The target is the 50S ribosome-binding protein YggL from *Hymenobacter*.

Target sequence: MKKRLRKKLRLREFKTRQWWMNCKFHPGLTEGRADEVKEIFSAFANAQGLFVFRAGSAEGYAFILDGSQHYKTPTEEQRLILTSFLQSLPEVASIEDKGLGYL

Starting binder, our first template: MSQNEWFEWLFEALDEFDEEDLKRMIKVLKRYKRLYEEDKDDPDSEEAIKRLEELIKKAEKVLEEKKAAQ

The two are predicted to dock like this:
């Protein structure tokens, strides 16, 4: 496969990466409130052009942020904006940035 | 994060995705598998295809379990 095609299809050296981050909520958060926080964060990330996959519960969520629909890796600026936003939410006790990964 | 660490984490996390996210994840995984299948000259494609097949199989199993629980 030629380099131009690999670049167009985002293969090998041109693969887009996903961003994985975890958050923990303060103890005692209800499932309903945790779901609201999940949706608030997801909507904010969607506004940045990122899909969000969410795994978790009232104790916390793992988020995978993916820009592959637009052939983009989440930028460092986007990651800072999104981390700051999530940290600003009163329900969030801590955040762990797990970094970028590949499918 | 290494691709092996990413694979292991995602493999475990699939149990905790909601049904809608799981459906979207399956579509994404199948798309990447197809792209690797088209890239026969890439020495990494065979291993990537194996990892993606394992993730897809588990994701589909979890999806069916969630549907059966409704």

Everything here is computed, structures and outcomes alike: no measured affinities stand behind these binding calls, only predictions.

## Design 1: positions 16, 39, 41 and 42

We begin with four substitutions in the binder: p.Glu16His at the end of helix 1, and p.Asp39Thr, p.Asp41Lys and p.Asp42Asn in the loop after helix 2. Together they are expected to reduce affinity, so the template stays. In the template, Asp39 and Asp42 both form salt bridges with target Arg12, and Glu16 sits against target Ala55. The variant has no reliably modelled pose, so its new contacts are unknown. Perhaps removing acids opposite a basic residue costs attraction, but the four changes can't be separated.

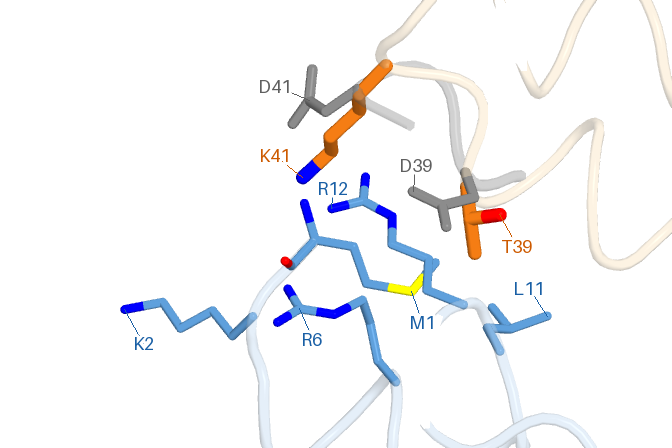
Gray is the old side chain, orange the new and blue the target: p.Asp39Thr and p.Asp41Lys, laid onto the earlier pose, near target Met1, Leu11 and Arg12. Dashes in these pictures mark polar contacts in a single prediction; the discussion ignores those that don't recur across predictions.

## Design 2: positions 6 and 52

Next come p.Trp6Phe in helix 1 and p.Leu52Asn in helix 3. Predicted binding stays about the same, and the template is kept. Trp6 touches target Gln18, Trp20, Ile64, Gly101 and Tyr102, with a side-chain hydrogen bond to the backbone of Tyr102. Phe6 gives up that bond but still meets Trp20 and Tyr102, and adds Leu103. Asn52 makes only a marginal contact with Leu103. A plausible reading is that one large aromatic ring stands in for another here.

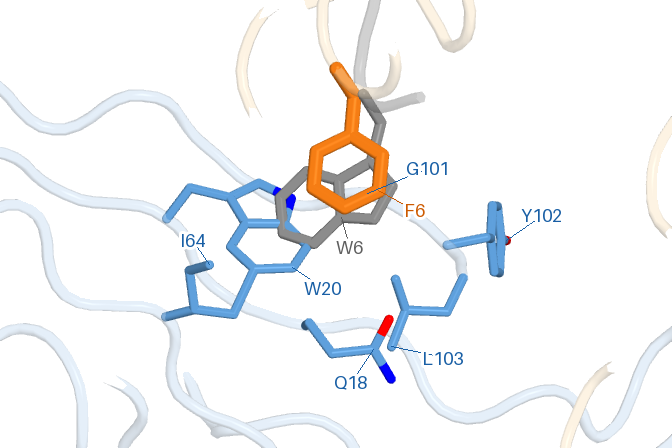
p.Trp6Phe among target Trp20, Ile64, Tyr102 and Leu103.

## Design 3: position 9

A single substitution now, p.Trp9Leu, in helix 1. It is predicted to strengthen binding by a wide margin, and it becomes part of the template. Trp9 lies against target Trp20, Ala62 and Ile64; Leu9 keeps only Trp20. Yet its neighbours gain: binder Phe7 reaches Leu103, Ala13 reaches Trp20, and the backbone of Met1 pairs with that of Leu100. The smaller side chain may simply leave more room for the residues around it.

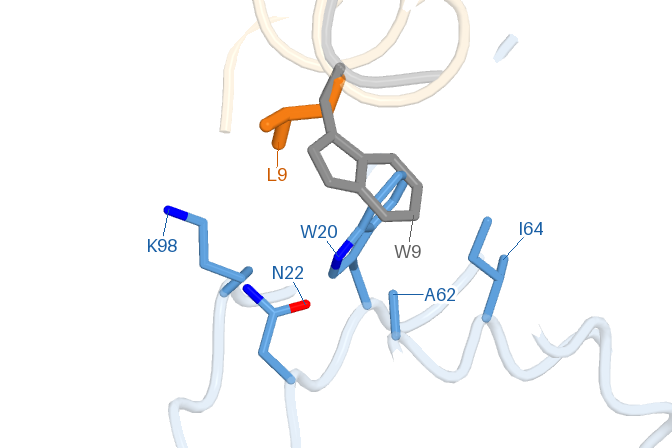
p.Trp9Leu beside target Trp20, Ala62 and Ile64.

## Design 4: positions 6, 17, 39 and 42

On the new template we try p.Trp6Tyr in helix 1, p.Phe17Ile in the loop that follows, and p.Asp39Leu and p.Asp42Gln in the later loop. The set is expected to reduce affinity greatly, and none of it is carried forward. Before the change, Trp6 covers a broad patch from Gln18 to Leu103, Phe17 touches Phe53 and Ala55, and the two aspartates pair with Arg12. No trustworthy pose shows what replaces these contacts. Both acids facing Arg12 are gone, which may contribute, though any of the four could be to blame.

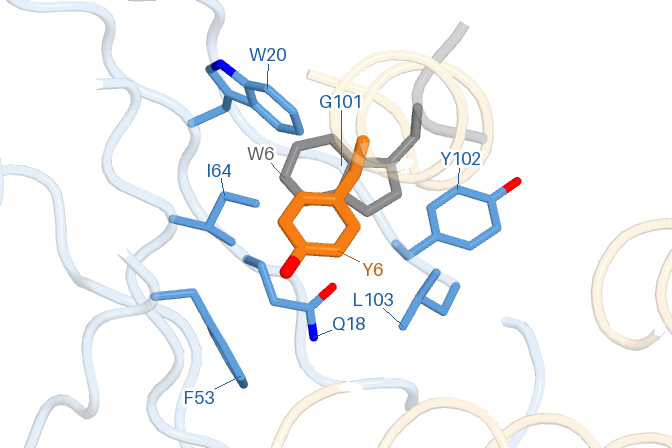
p.Trp6Tyr, laid onto the earlier pose, near target Gln18, Trp20, Ile64 and Tyr102.

## Design 5: positions 1 and 39

Two substitutions: p.Met1Tyr at the start of the chain and p.Asp39Trp in the loop after helix 2. Binding is predicted to weaken sharply, and the template stands. Met1 touches target Lys98 and pairs backbone to backbone with Leu100, while Asp39 holds its salt bridge with Arg12. The variant's own contacts can't be modelled with confidence. Tryptophan carries no charge to offer Arg12, a likely part of the loss, but p.Met1Tyr is not tested apart from it.

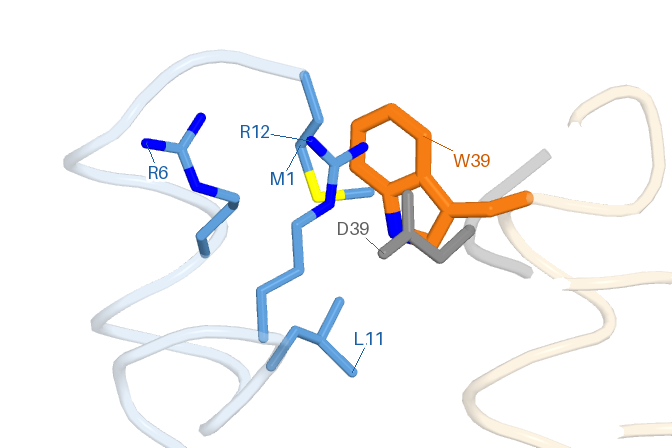
p.Asp39Trp, laid onto the earlier pose, near target Met1, Leu11 and Arg12.

## Design 6: positions 18 and 29

Here we have p.Asp18Asn, in the loop between helices 1 and 2, with p.Leu29Ile in helix 2. The pair is expected to reduce affinity, and the template is unchanged. Asp18 forms salt bridges with target Lys38 and Arg54; Asn18 merely grazes Arg54. Ile29 likewise has a weaker hold on Leu103 than Leu29 does. New contacts from binder Arg31 to Tyr71 and Leu52 to Leu103 don't make up for this in the prediction. The neutral amide can't form a salt bridge, which probably matters between two basic residues.

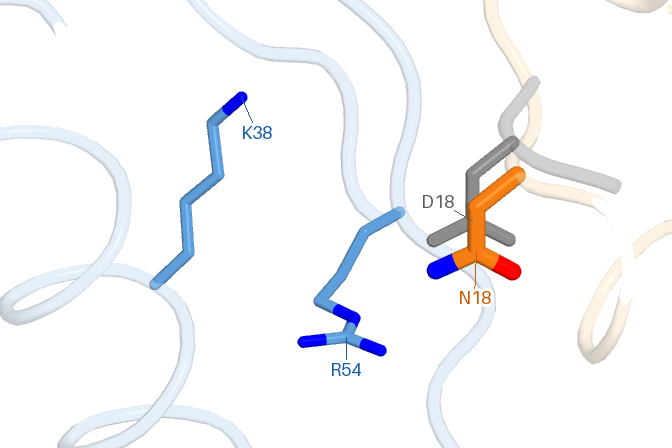
p.Asp18Asn facing target Lys38 and Arg54.

## Design 7: positions 18 and 29 again

The same two positions take different residues: p.Asp18Trp and p.Leu29Pro. Once more binding is predicted to weaken, and the template remains. Trp18 finds a new place against target Gly56, Ser57 and Tyr61, with a backbone-to-backbone hydrogen bond to Gly56, but both salt bridges disappear. Pro29 has no steady contact with the target at all. As with asparagine, the missing negative charge is a reasonable suspect, though position 29 changes in both designs.

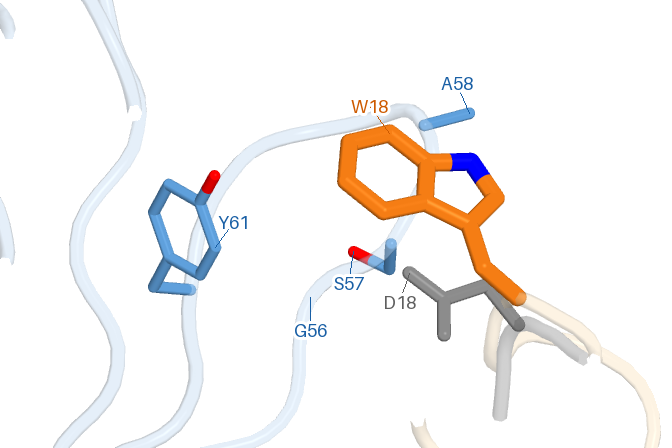
p.Asp18Trp near target Gly56, Ser57 and Tyr61, with the old binder laid onto the new pose.

## Design 8: position 6

Now p.Trp6Tyr is made alone. Affinity is expected to fall by a large amount, and Trp6 stays in the template. Tyr6 gains a hydrogen bond to target Gln18 and still touches Trp20, Gly101, Tyr102 and Leu103; it loses Ile64. Farther away, binder Asp21 and Asp42 give up part of their contact with Arg54 and Arg12. These modest shifts don't explain so large a drop. What is isolated is the effect of tyrosine in this particular template.

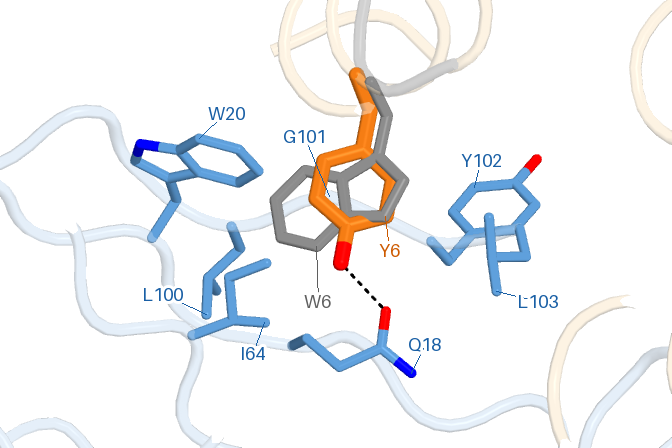
p.Trp6Tyr among target Gln18, Trp20, Ile64 and Leu103.

## Design 9: positions 9, 10, 39 and 42

Four substitutions follow: p.Leu9Gly and p.Leu10Tyr in helix 1, p.Asp39Asn and p.Asp42Thr in the loop after helix 2. This design is predicted to weaken binding heavily, and nothing is kept. Leu9 rests on target Trp20, Leu10 is at the margin of the same region, and the aspartates pair with Arg12. The new contacts can't be modelled reliably. Glycine has no side chain to set against Trp20, and that may hurt, alongside the loss of two charges.

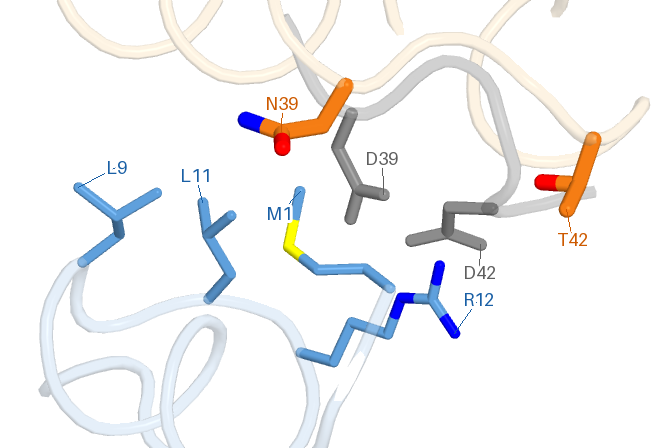
p.Asp39Asn and p.Asp42Thr, laid onto the earlier pose, near target Leu11 and Arg12.

## Design 10: positions 17 and 42

We turn to p.Phe17Leu and p.Asp42Glu, both in loops. No real change in affinity is expected, and the template stays as it is. Leu17 keeps target Ala55 but releases Phe53. Glu42 sits only at the edge of Arg12, without the salt bridge. Meanwhile binder Trp6 gains a hydrogen bond to Gln18, and Asp21 exchanges its salt bridge with Arg54 for one with Lys38. Both substitutions preserve the basic character of the side chain, greasy or acidic, which may be why the prediction hardly moves.

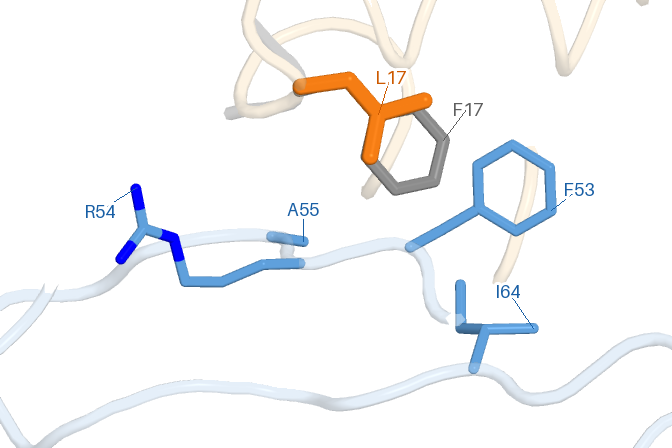
p.Phe17Leu beside target Phe53, Arg54 and Ala55.

## Design 11: positions 31 and 36

Both substitutions lie in helix 2: p.Arg31Asn and p.Tyr36Val. Together they are expected to reduce affinity strongly, and the template holds. Tyr36 does a lot here: it hydrogen-bonds to target Lys15 and to the backbone of Leu103, and lies against both residues. Arg31 has just a light contact with Ser68. The variant's pose is too uncertain to read. Valine's side chain can't hydrogen-bond, so Tyr36 is the likelier loss, but the pair is not split.

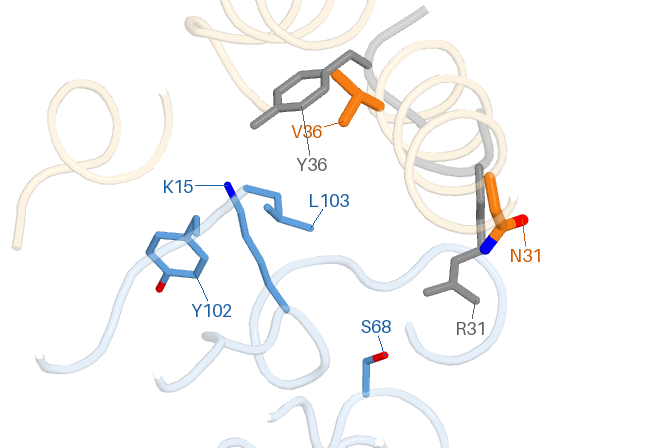
p.Tyr36Val and p.Arg31Asn near target Lys15, Ser68 and Leu103.

## Design 12: positions 3 and 24

This design combines p.Gln3Glu in helix 1 with p.Arg24Tyr in helix 2. A large loss of affinity is predicted, and neither substitution is carried on. The binder now docks differently. Gln3, which touches Tyr102 and hydrogen-bonds to the backbone of Leu103, becomes a Glu3 that pairs with Arg54. Tyr24 leaves Phe51 and Phe53 for Leu11, Lys15 and Tyr102. The new acid's attraction to Arg54 might favor the shift, but the contacts don't settle which change drives it.

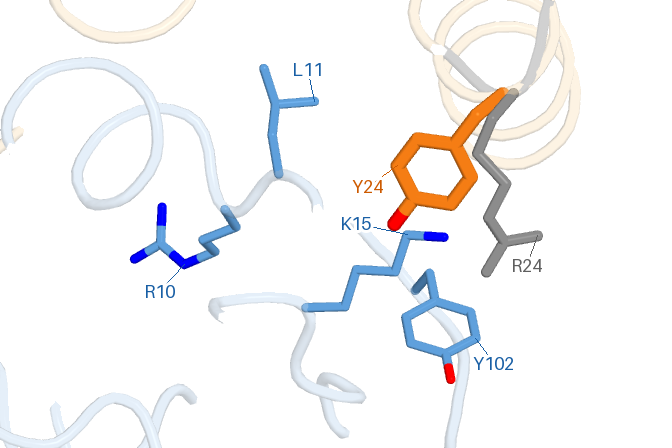
p.Arg24Tyr near target Leu11, Lys15 and Tyr102, with the old binder laid onto the new pose.

## Design 13: positions 3, 6, 25 and 45

Four substitutions again: p.Gln3Arg and p.Trp6Tyr in helix 1, p.Met25Tyr in helix 2 and p.Ser45Tyr in helix 3. As a set they are predicted to strengthen binding greatly, and all four enter the template. Arg3 keeps the contacts of Gln3. Tyr6 hydrogen-bonds to target Gln18 and touches Trp20, Gly101 and Leu103. Tyr25 also hydrogen-bonds to Gln18 while still covering Phe53, which Met25 touched before. Tyr45 meets nothing on the target. Tyrosine suits a site that is both greasy and polar, a possible reason for the gain; still, p.Trp6Tyr did badly alone, so its value seems to depend on its partners.

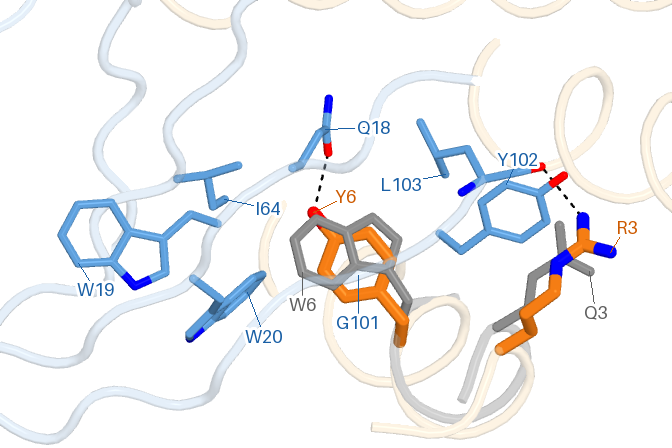
p.Trp6Tyr and p.Gln3Arg near target Gln18, Trp20, Tyr102 and Leu103.

## Design 14: positions 21, 31, 41 and 52

On this template we place p.Asp21Thr and p.Arg31Met in helix 2, p.Asp41Asn in the loop and p.Leu52Ile in helix 3. Affinity is expected to drop steeply, and the template is retained. Asp21 pairs with target Lys38 and hydrogen-bonds to the backbone of Arg54; Arg31 hydrogen-bonds to Ser68; Leu52 touches Leu103. No dependable pose exists for the variant. Losing the charge at Asp21 is one plausible cause among four.

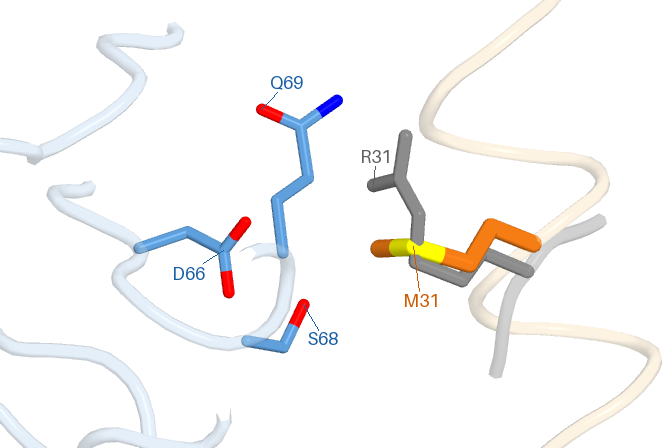
p.Arg31Met near target Asp66, Ser68 and Gln69.

## Design 15: positions 6, 27, 32 and 52

The next four are p.Tyr6His in helix 1, p.Lys27Phe and p.Tyr32Lys in helix 2, and p.Leu52Asn in helix 3. The prediction is a much weaker binder, and the template survives. Tyr32 hydrogen-bonds to target Thr16 and Asp66 and touches Ser68 and Leu103; Tyr6 holds Gln18 and Trp20. Lys27 has no steady contact to lose. The replacements can't be placed with confidence. Giving up two tyrosines at a mixed greasy and polar surface may be costly, though no single change is isolated.

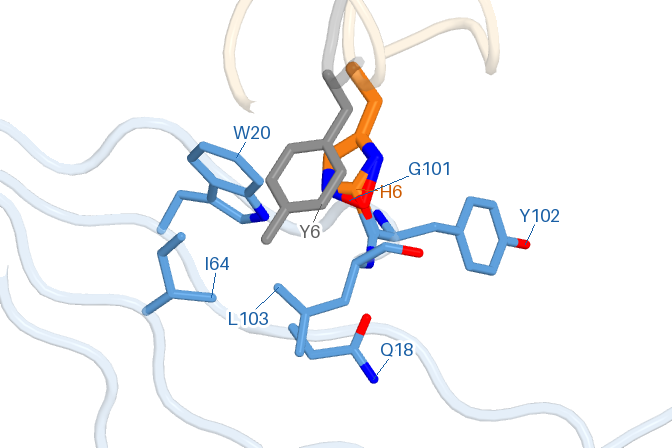
p.Tyr6His near target Gln18, Trp20, Tyr102 and Leu103.

## Design 16: position 25

One substitution, p.Tyr25Met, returns this helix 2 position to its original residue. It is expected to reduce affinity greatly, so Tyr25 stays. Tyr25 hydrogen-bonds to target Gln18 and lies against Gln18 and Phe53. The methionine variant has no reliable pose, but its side chain lacks tyrosine's hydroxyl, and the lost hydrogen bond is a fair explanation. Since nothing else changes, Tyr25 clearly matters to the prediction in this template.

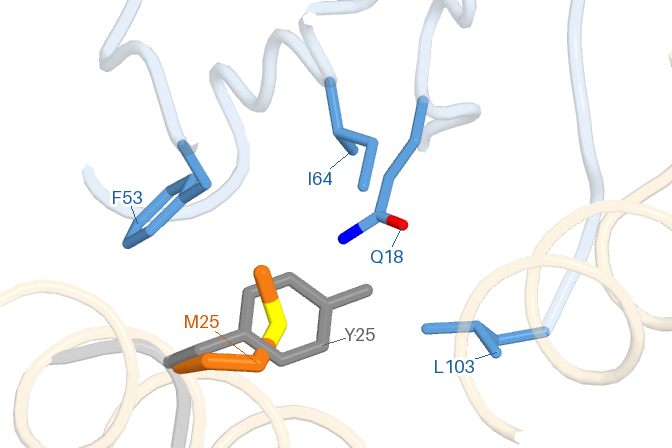
p.Tyr25Met, laid onto the earlier pose, near target Gln18 and Phe53.

## Design 17: positions 20 and 35

Finally, p.Glu20Lys and p.Leu35Arg, both in helix 2. The pair is predicted to strengthen binding, plainly though not dramatically, and both join the template. Leu35 only skims target Leu9 and Leu11. Arg35 hydrogen-bonds to Tyr71 and to the backbone of Ser68, and lies against Tyr71. Position 20 has no steady target contact before or after. Elsewhere, binder Asp44 gains a salt bridge with Lys15. A longer, polar side chain probably suits this edge better than leucine, although p.Glu20Lys is not tested separately.

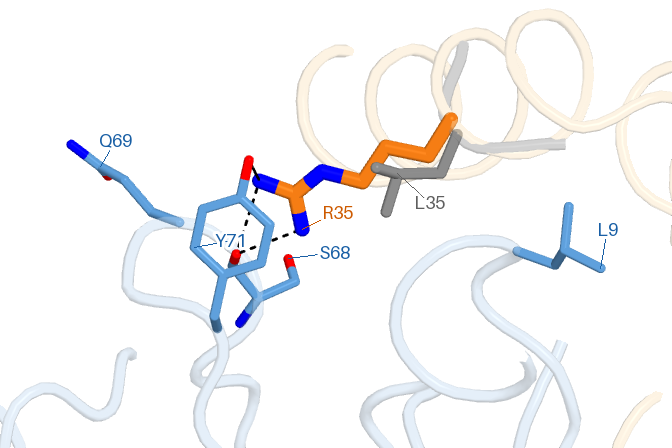
p.Leu35Arg near target Ser68, Gln69 and Tyr71.

## Where we end up

This last template is the best design overall, with a large predicted gain over the start. It carries p.Gln3Arg, p.Trp6Tyr, p.Trp9Leu, p.Glu20Lys, p.Met25Tyr, p.Leu35Arg and p.Ser45Tyr.

Final binder: MSRNEYFELLFEALDEFDEKDLKRYIKVLKRYKRRYEEDKDDPDYEEAIKRLEELIKKAEKVLEEKKAAQ

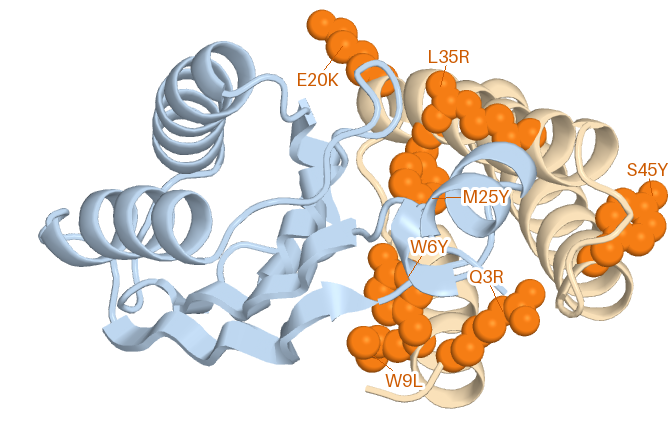
The whole final complex, target pale blue and binder pale orange, with side chains that differ from the start as orange spheres.

## What this target wants from a binder

The predictions favor a greasy helix 1 against target Trp20, with leucine rather than tryptophan at position 9. Position 6 wants an aromatic ring, but which one depends on the template: tyrosine fails alone and appears in the best design only with its partners. At position 25, tyrosine is clearly favored over methionine, reaching both Gln18 and Phe53.

Acids belong opposite the target's basic residues: Asp18 and Asp21 near Lys38 and Arg54, and Asp39, Asp42 and Asp44 near Arg12 and Lys15. Every design that neutralizes one of these is predicted to be weaker, though always with other changes alongside. Glutamate at 42, which keeps the charge, is tolerated together with leucine at 17.

Along helix 2, the predictions favor side chains that can hydrogen-bond: Arg31 and Arg35 near Ser68 and Tyr71, Tyr32 near Thr16 and Asp66, and Tyr36 near Lys15 and Leu103. The evidence at each comes from combined substitutions, so it is suggestive only. What to avoid, then, is stripping acids from the basic patches, replacing the helix 2 tyrosines, and assuming that a substitution that fails in one template must fail in the next.